# Reading a Helical, Charged Surface: A Minibinder Against a PadR C-Terminal Domain

The target is the C-terminal domain of a PadR-family transcription regulator from *Latilactobacillus sakei*. PadR proteins are bacterial regulators of gene expression.

Target sequence: MYVIALFNQEQATSLLQDRRHHYQKTQKQYQHKMQEYDAITDSIEKQKNLGRYLILKRRLMVCATELEWCDWAQDILTLNQNK

The site is mostly helical and chemically mixed. Leu6, Leu15 and Ile55 offer greasy patches, while Asp18, Arg19, Arg59 and Lys48 bring charge close by. A binder must bury the first without stranding the second. The starting binder, a 94-residue minibinder, does this mainly with its second helix, where every replacement below is located.

Starting design: SEESERHLRRLKREAARKKRKYARLSARFNRTVTRFFRSTSSNEKERLQSEAFRIAKRMFYAYPRIESLTDNIKIAAIQVANDAEEEAEAAEAS

Backbone model:
Amino acid sequence: MYVIALFNQEQATSLLQDRRHHYQKTQKQYQHKMQEYDAITDSIEKQKNLGRYLILKRRLMVCATELEWCDWAQDILTLNQNK
Amino acid sequence: SEESERHLRRLKREAARKKRKYARLSARFNRTVTRFFRSTSSNEKERLQSEAFRIAKRMFYAYPRIESLTDNIKIAAIQVANDAEEEAEAAEAS
Repeated sequence: MYVIALFNQEQATSLLQDRRHHYQKTQKQYQHKMQEYDAITDSIEKQKNLGRYLILKRRLMVCATELEWCDWAQDILTLNQNK
Repeated sequence: SEESERHLRRLKREAARKKRKYARLSARFNRTVTRFFRSTSSNEKERLQSEAFRIAKRMFYAYPRIESLTDNIKIAAIQVANDAEEEAEAAEAS
């Protein structure tokens, strides 16, 4: 687990917002590259790029998970503030 | 191809540089946190906590970029393999 407990809530929120912004931007870039793969119409060329597709798909899944984690962690920080 | 191999080598060198920088940041963070817990001075603890935060912010920003670069290396390696296969097929056909 991150050592977020060493930081106050404002500092922890700042770290989460920076991380979320990065993955949001990265997700858009990966989606654009996936569109390039989807546009390949030649079956031989598409098969040669299957490894690339698998890597891009994994990257998109990681981005989605990280964004969900950032939102969940922010909710936890907000709940603790309201206590 | 030479082009795809050069691209792969460039990515590997960049990744090595970034990983070394990250390792140095991580080591400095760990030392700062250790000093924070050992300190009995309120002024020193506040200073160390601020330094730890600045380092943590850089580490949080840098780590996902290293992960992305690692994946780009895998993609570049696939391109090198595909180019080598095409070159071998062309040579066999001639």

All structures and outcomes here are computed, not measured, so experiments could disagree. Each design carries one replacement and is compared with the incumbent, the best design so far.

## 1. Ile75Ala

Binder Ile75 packs against target Arg52 and Ile55. The replacement keeps a nonpolar side chain but makes it much smaller.

This design ranks lower than the incumbent, which stays. The model no longer settles on a confident placement, so there are no new contacts to read. Alanine probably fills too little of the space beside Ile55.

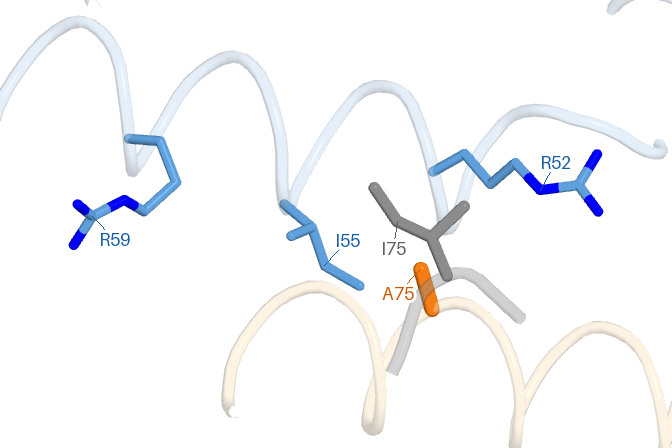
Close-up of Ile75Ala, with the old side chain in gray, the new one in orange, and target residues Arg52, Ile55 and Arg59 in blue. In every panel, a dashed line is a polar contact in that particular model; the text goes by what most predictions agree on, which may be fewer bonds.

## 2. Lys57Asp

Lys57 hydrogen-bonds to target Ser14, packs on Leu15 and forms a salt bridge with Asp18. Aspartate reverses its charge.

The replacement is predicted to destabilize the complex strongly, and the incumbent stays. Confidence in the pose is lost here too. The likely reason is repulsion: a salt bridge with Asp18 gives way to two like charges.

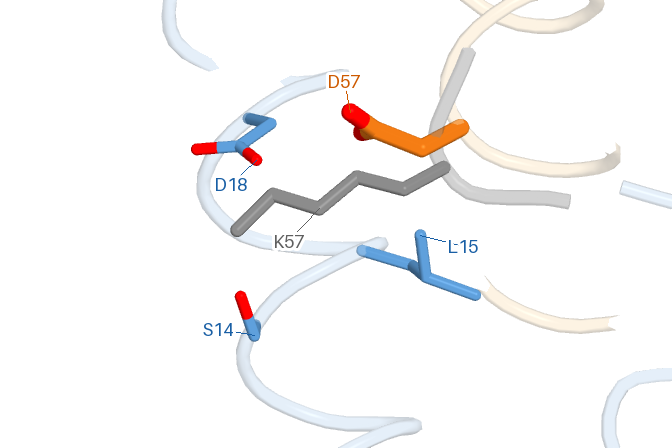
Close-up of Lys57Asp, with target residues Ser14, Leu15 and Asp18.

## 3. Arg65His

Arg65 both hydrogen-bonds to and packs on target His22. Histidine is shorter and also polar.

By the model, this design is about as likely to bind as the incumbent, which is kept. His65 makes no lasting contact with the target, while binder Glu67 now packs on Arg59. Arg65's contacts with His22 therefore seem dispensable, perhaps because Glu67 compensates.

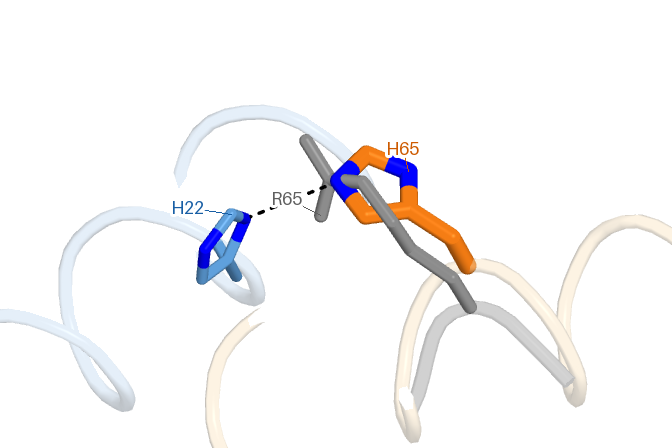
Close-up of Arg65His, with target residue His22.

## 4. Lys57Phe

Back at Lys57, with its links to Ser14, Leu15 and Asp18, the replacement is now a large aromatic residue without charge.

The modelled interface neither improves nor deteriorates appreciably, so the incumbent remains. Phe57 keeps the packing on Leu15 but gives up the polar links. Nearby, Phe60 reaches Arg19, Tyr61 packs on Asp18 and Arg65 forms a salt bridge with Asp18, while Phe53 loses Leu15. Arg65 may be making up for the lysine's missing charge.

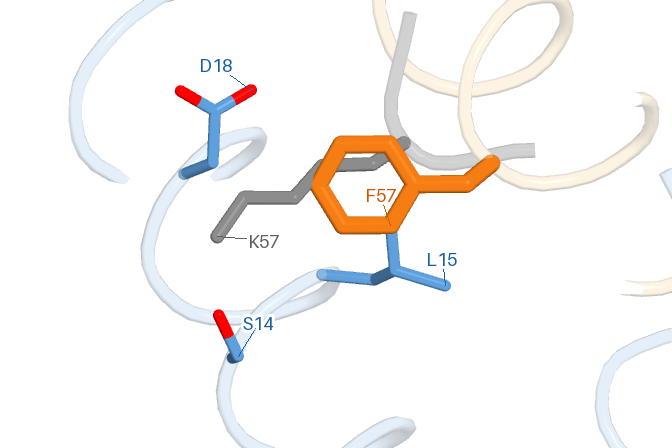
Close-up of Lys57Phe, with target residues Ser14, Leu15 and Asp18.

## 5. Lys57His

The same lysine is replaced by histidine, which is aromatic yet still polar.

The design ranks level with the incumbent, and nothing is carried forward. His57 packs on Leu15 and hydrogen-bonds to Asp18, but the bond to Ser14 is gone. Keeping one greasy and one polar contact may be why the change costs so little.

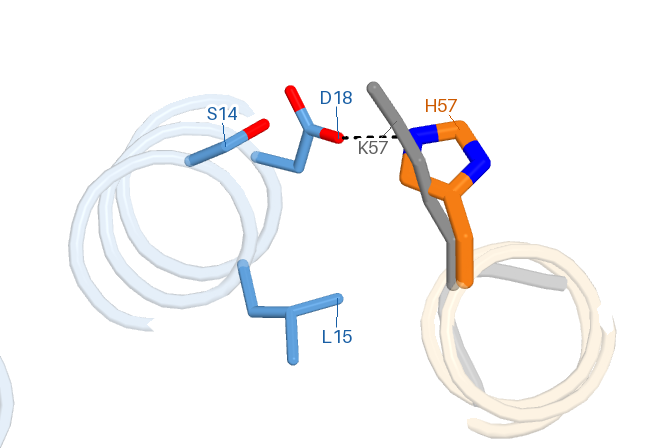
Close-up of Lys57His, with target residues Ser14, Leu15 and Asp18.

## 6. Ser50Asn

Ser50 has no steady contact with the target. Asparagine is also polar and uncharged, but longer.

This replacement is computed to be highly favorable, and the design carrying Asn50 becomes the incumbent. Asn50 hydrogen-bonds to target Gln11. Around it, Phe53 gains Ser14, Ala56 gains Leu15 and Glu67 gains Arg59, though Asp71 no longer packs on Arg59. The longer amide side chain probably reaches a polar partner that serine could not.

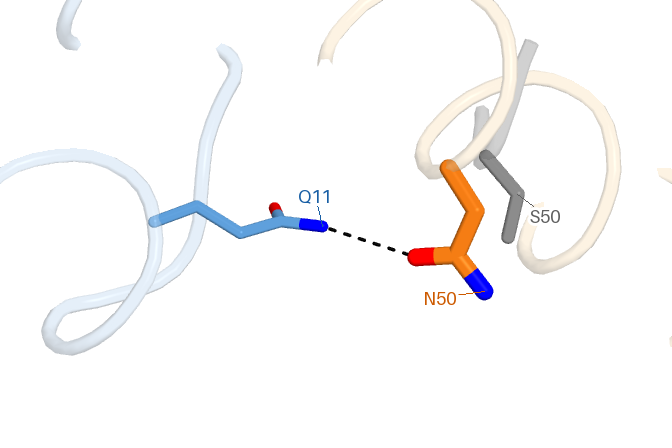
Close-up of Ser50Asn, with target residue Gln11.

## 7. Val80Ala

Val80 does not touch the target steadily. Alanine trims it to a smaller nonpolar side chain.

The replacement is computed to be unfavorable, and the incumbent with Asn50 stays. Ala80 makes no contact either, but Asp71 loses Tyr30, Glu67 loses its packing on Arg59, and Glu86 now lies near target Glu45, a like charge. Direct contact cannot explain the result; valine's bulk may matter within the binder itself.

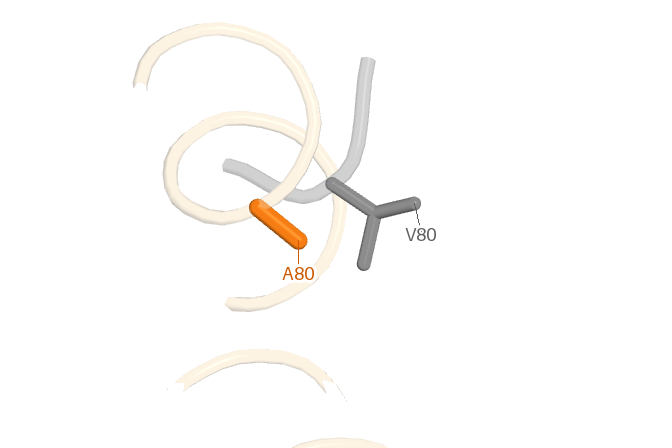
Close-up of Val80Ala, with no target residue close enough to be drawn.

## 8. Ile75Trp

Ile75, which packs on Arg52 and Ile55, is tested again, this time with a far larger aromatic side chain.

By the model, the design is less likely to bind, and the incumbent is unchanged. Trp75 still packs on Arg52 but loses Ile55, and Asp71 loses its packing on Tyr30. Tryptophan is probably too bulky to fit as isoleucine does.

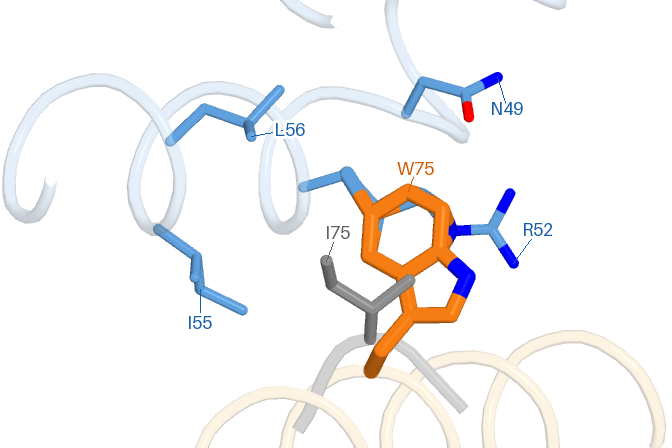
Close-up of Ile75Trp, with target residues Asn49, Arg52, Ile55 and Leu56.

## 9. Lys57Met

Lys57 still bonds to Ser14, packs on Leu15 and pairs with Asp18. Methionine is similarly long and flexible, but uncharged.

The modelled interface improves, and Met57 joins Asn50 in the new incumbent. Met57 packs on Leu15 and Asp18, and Phe60 gains Arg19. A flexible, greasy side chain may suit Leu15 well enough to repay the lost salt bridge.

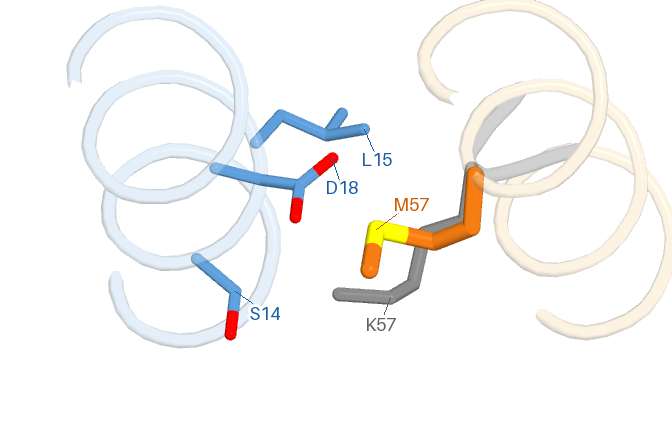
Close-up of Lys57Met, with target residues Ser14, Leu15 and Asp18.

## 10. Ile78Asn

Ile78 packs on target Gly51. Asparagine puts a polar amide in its place.

The replacement is predicted to destabilize the complex by a wide margin, so the incumbent holds. No confident pose remains to show what Asn78 would touch. A polar group where a greasy one was packed is the likely fault.

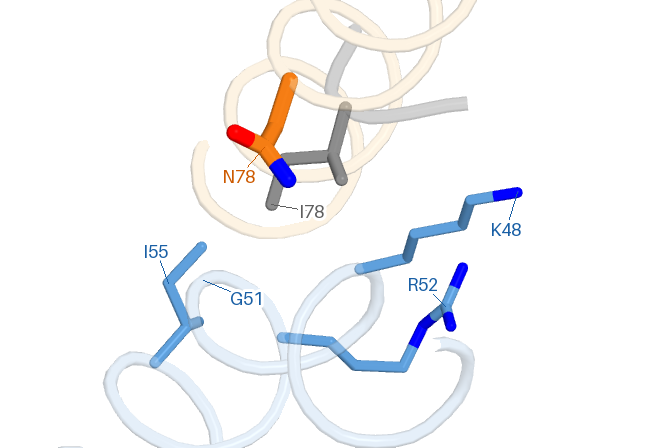
Close-up of Ile78Asn, with target residues Lys48, Gly51, Arg52 and Ile55.

## 11. Glu67Ser

Glu67 hydrogen-bonds to target Tyr23, and both packs on and forms a salt bridge with Arg59. Serine is short and neutral.

This design ranks far lower, and the incumbent stays. The model cannot place the binder with confidence. Serine has no charge to offer Arg59, which probably accounts for much of the loss.

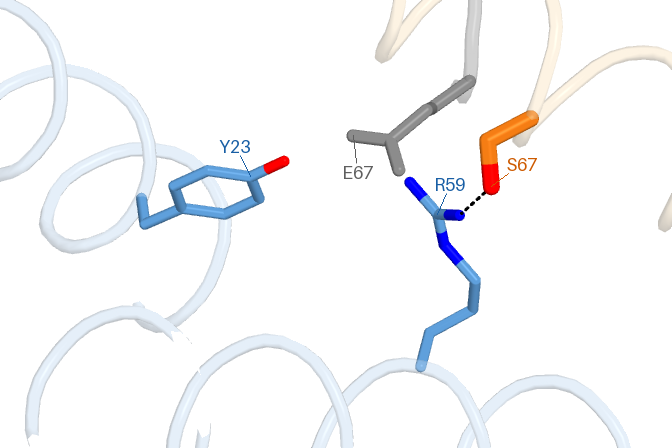
Close-up of Glu67Ser, with target residues Tyr23 and Arg59.

## 12. Phe60Arg

Phe60 packs on target Met1, Leu15 and Arg19. Arginine is long and positively charged.

The modelled interface deteriorates, and the replacement is not kept. Arg60 packs on Asp18 and Arg19, leaving Met1 and Leu15. Nearness to Asp18 apparently does not make up for lost greasy contact and a second positive charge beside Arg19.

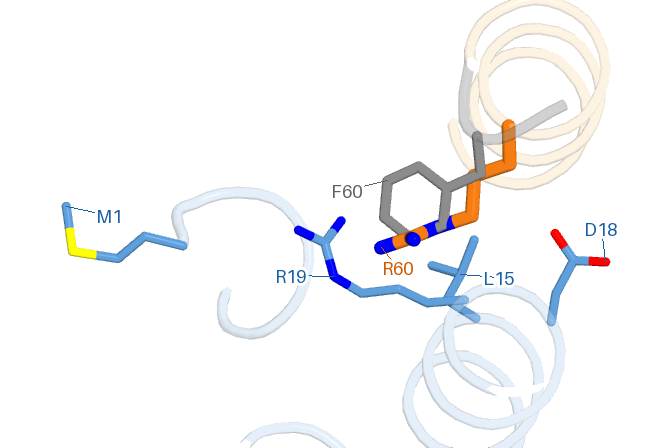
Close-up of Phe60Arg, with target residues Met1, Leu15, Asp18 and Arg19.

## 13. Gln49Trp

Gln49 uses its side chain to hydrogen-bond to the backbone of target Leu6. Tryptophan is larger and mostly nonpolar.

The replacement is computed to be strongly unfavorable, and the incumbent remains. Trp49 packs on Leu6, but the whole pose shifts: Phe53 gains Leu6 and Met57 gains Phe7 and Gln11, while Asn50 loses its bond to Gln11, Phe29 loses Val3 and Val33 loses Leu6. The bulky ring probably cannot fit without displacing the binder.

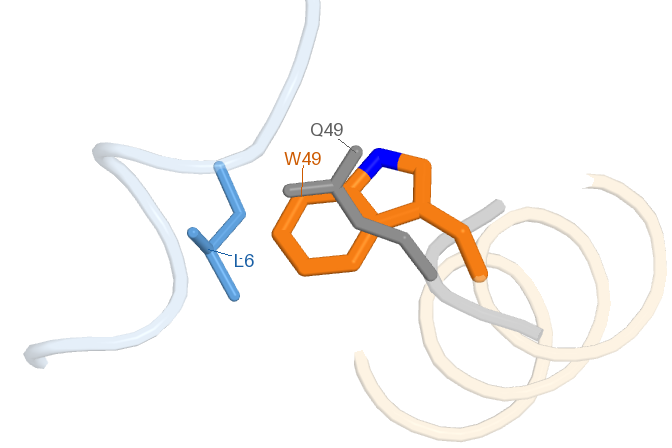
Close-up of Gln49Trp, with the old binder laid onto the new pose and target residue Leu6 drawn.

## 14. Pro64Thr

Pro64 packs on target His22. Threonine is of similar size but carries a hydroxyl group.

By the model, this design is more likely to bind, and Thr64 joins Asn50 and Met57 in the incumbent. Thr64 still packs on His22. Phe60 now does too, and Glu67 gains a hydrogen bond to His22 and packing on Tyr23; Val33, Ala56 and Phe60 each lose a contact elsewhere. As Thr64's own contact is unchanged, the benefit may come through these neighbors.

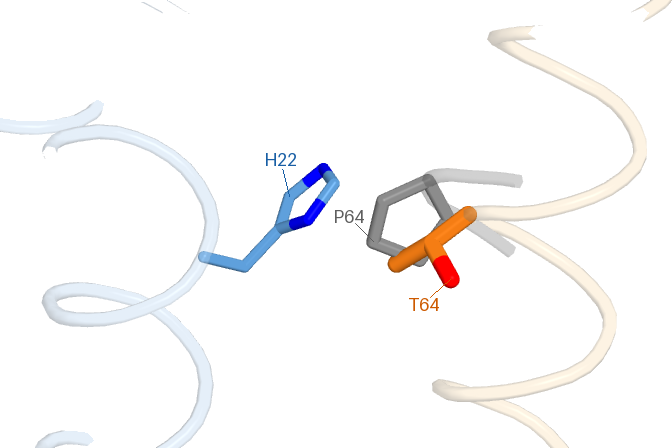
Close-up of Pro64Thr, with target residue His22.

## 15. Ala56Tyr

Ala56 packs on target Phe7. Tyrosine adds a large aromatic ring.

The replacement is predicted neither to stabilize nor to destabilize the complex noticeably, so alanine stays. Tyr56 packs on Val3, Phe7 and Leu15, and Val33 regains Leu6. In exchange, Phe36 loses Leu6, Ala52 loses Phe7 and Phe53 loses Ser14. The new contacts seem merely to replace old ones.

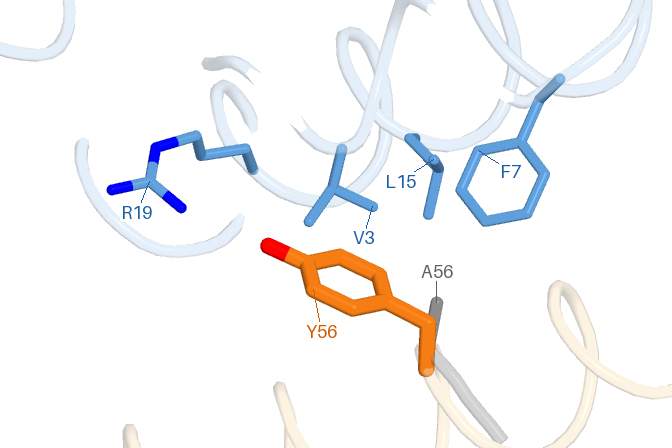
Close-up of Ala56Tyr, with target residues Val3, Phe7, Leu15 and Arg19.

## 16. Glu89Lys

Glu89 has no steady contact with the target. Lysine reverses its charge.

The design ranks about equal to the incumbent, which is retained. Lys89 comes near target Lys48, a like charge, and Asp71 loses its packing on Tyr30. Any repulsion appears too weak to matter much.

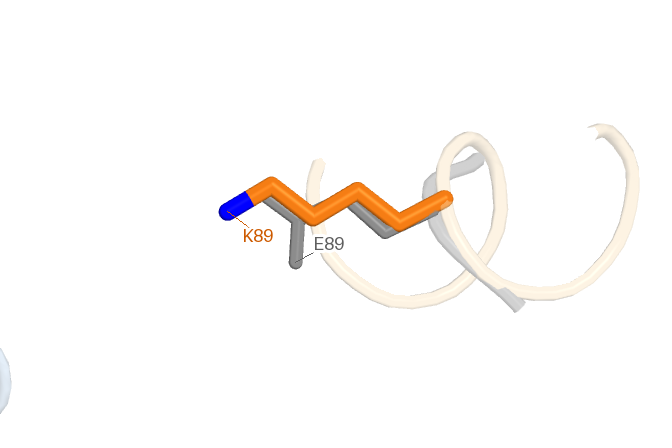
Close-up of Glu89Lys, with no target residue close enough to be drawn.

## The best design

The best design overall is the starting binder with Ser50Asn, Lys57Met and Pro64Thr. It is predicted to bind far better than the start, with a confidently modelled interface.

Final design: SEESERHLRRLKREAARKKRKYARLSARFNRTVTRFFRSTSSNEKERLQNEAFRIAMRMFYAYTRIESLTDNIKIAAIQVANDAEEEAEAAEAS

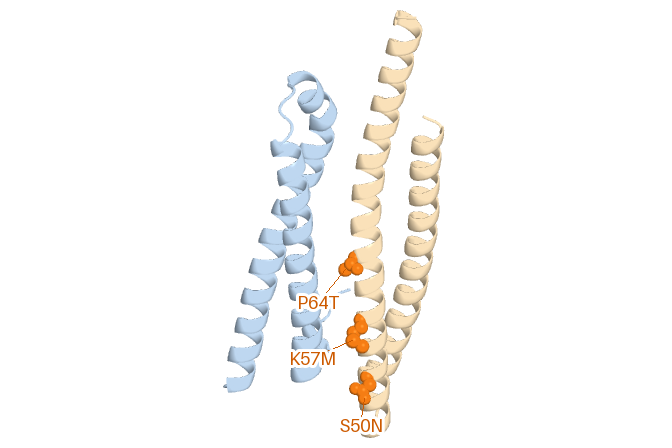
The whole final complex, with the target in pale blue, the binder in pale orange, and the side chains that differ from the start as orange spheres.

## What this target wants from a binder

The predictions favor a second helix that alternates greasy and polar contacts. At position 75, isoleucine suits Arg52 and Ile55 better than either smaller alanine or larger tryptophan. Position 78 favors isoleucine over polar asparagine, and position 60 favors phenylalanine over charged arginine.

Polar side chains matter where they have partners. Glu67 serves Tyr23, His22 and Arg59; Gln49 holds the backbone of Leu6; Asn50 reaches Gln11. Shortening the first or enlarging the second is best avoided.

Position 57 accepts lysine, phenylalanine or histidine about equally, and methionine ranks higher, though it was tried only alongside Asn50. Aspartate, facing Asp18, is the choice to avoid. Threonine is preferred to proline at 64, for reasons the contacts only partly show.

Positions 56, 65 and 89 tolerate the single replacement tried at each. Val80 is a caution: it touches nothing on the target, yet trimming it is predicted to hurt.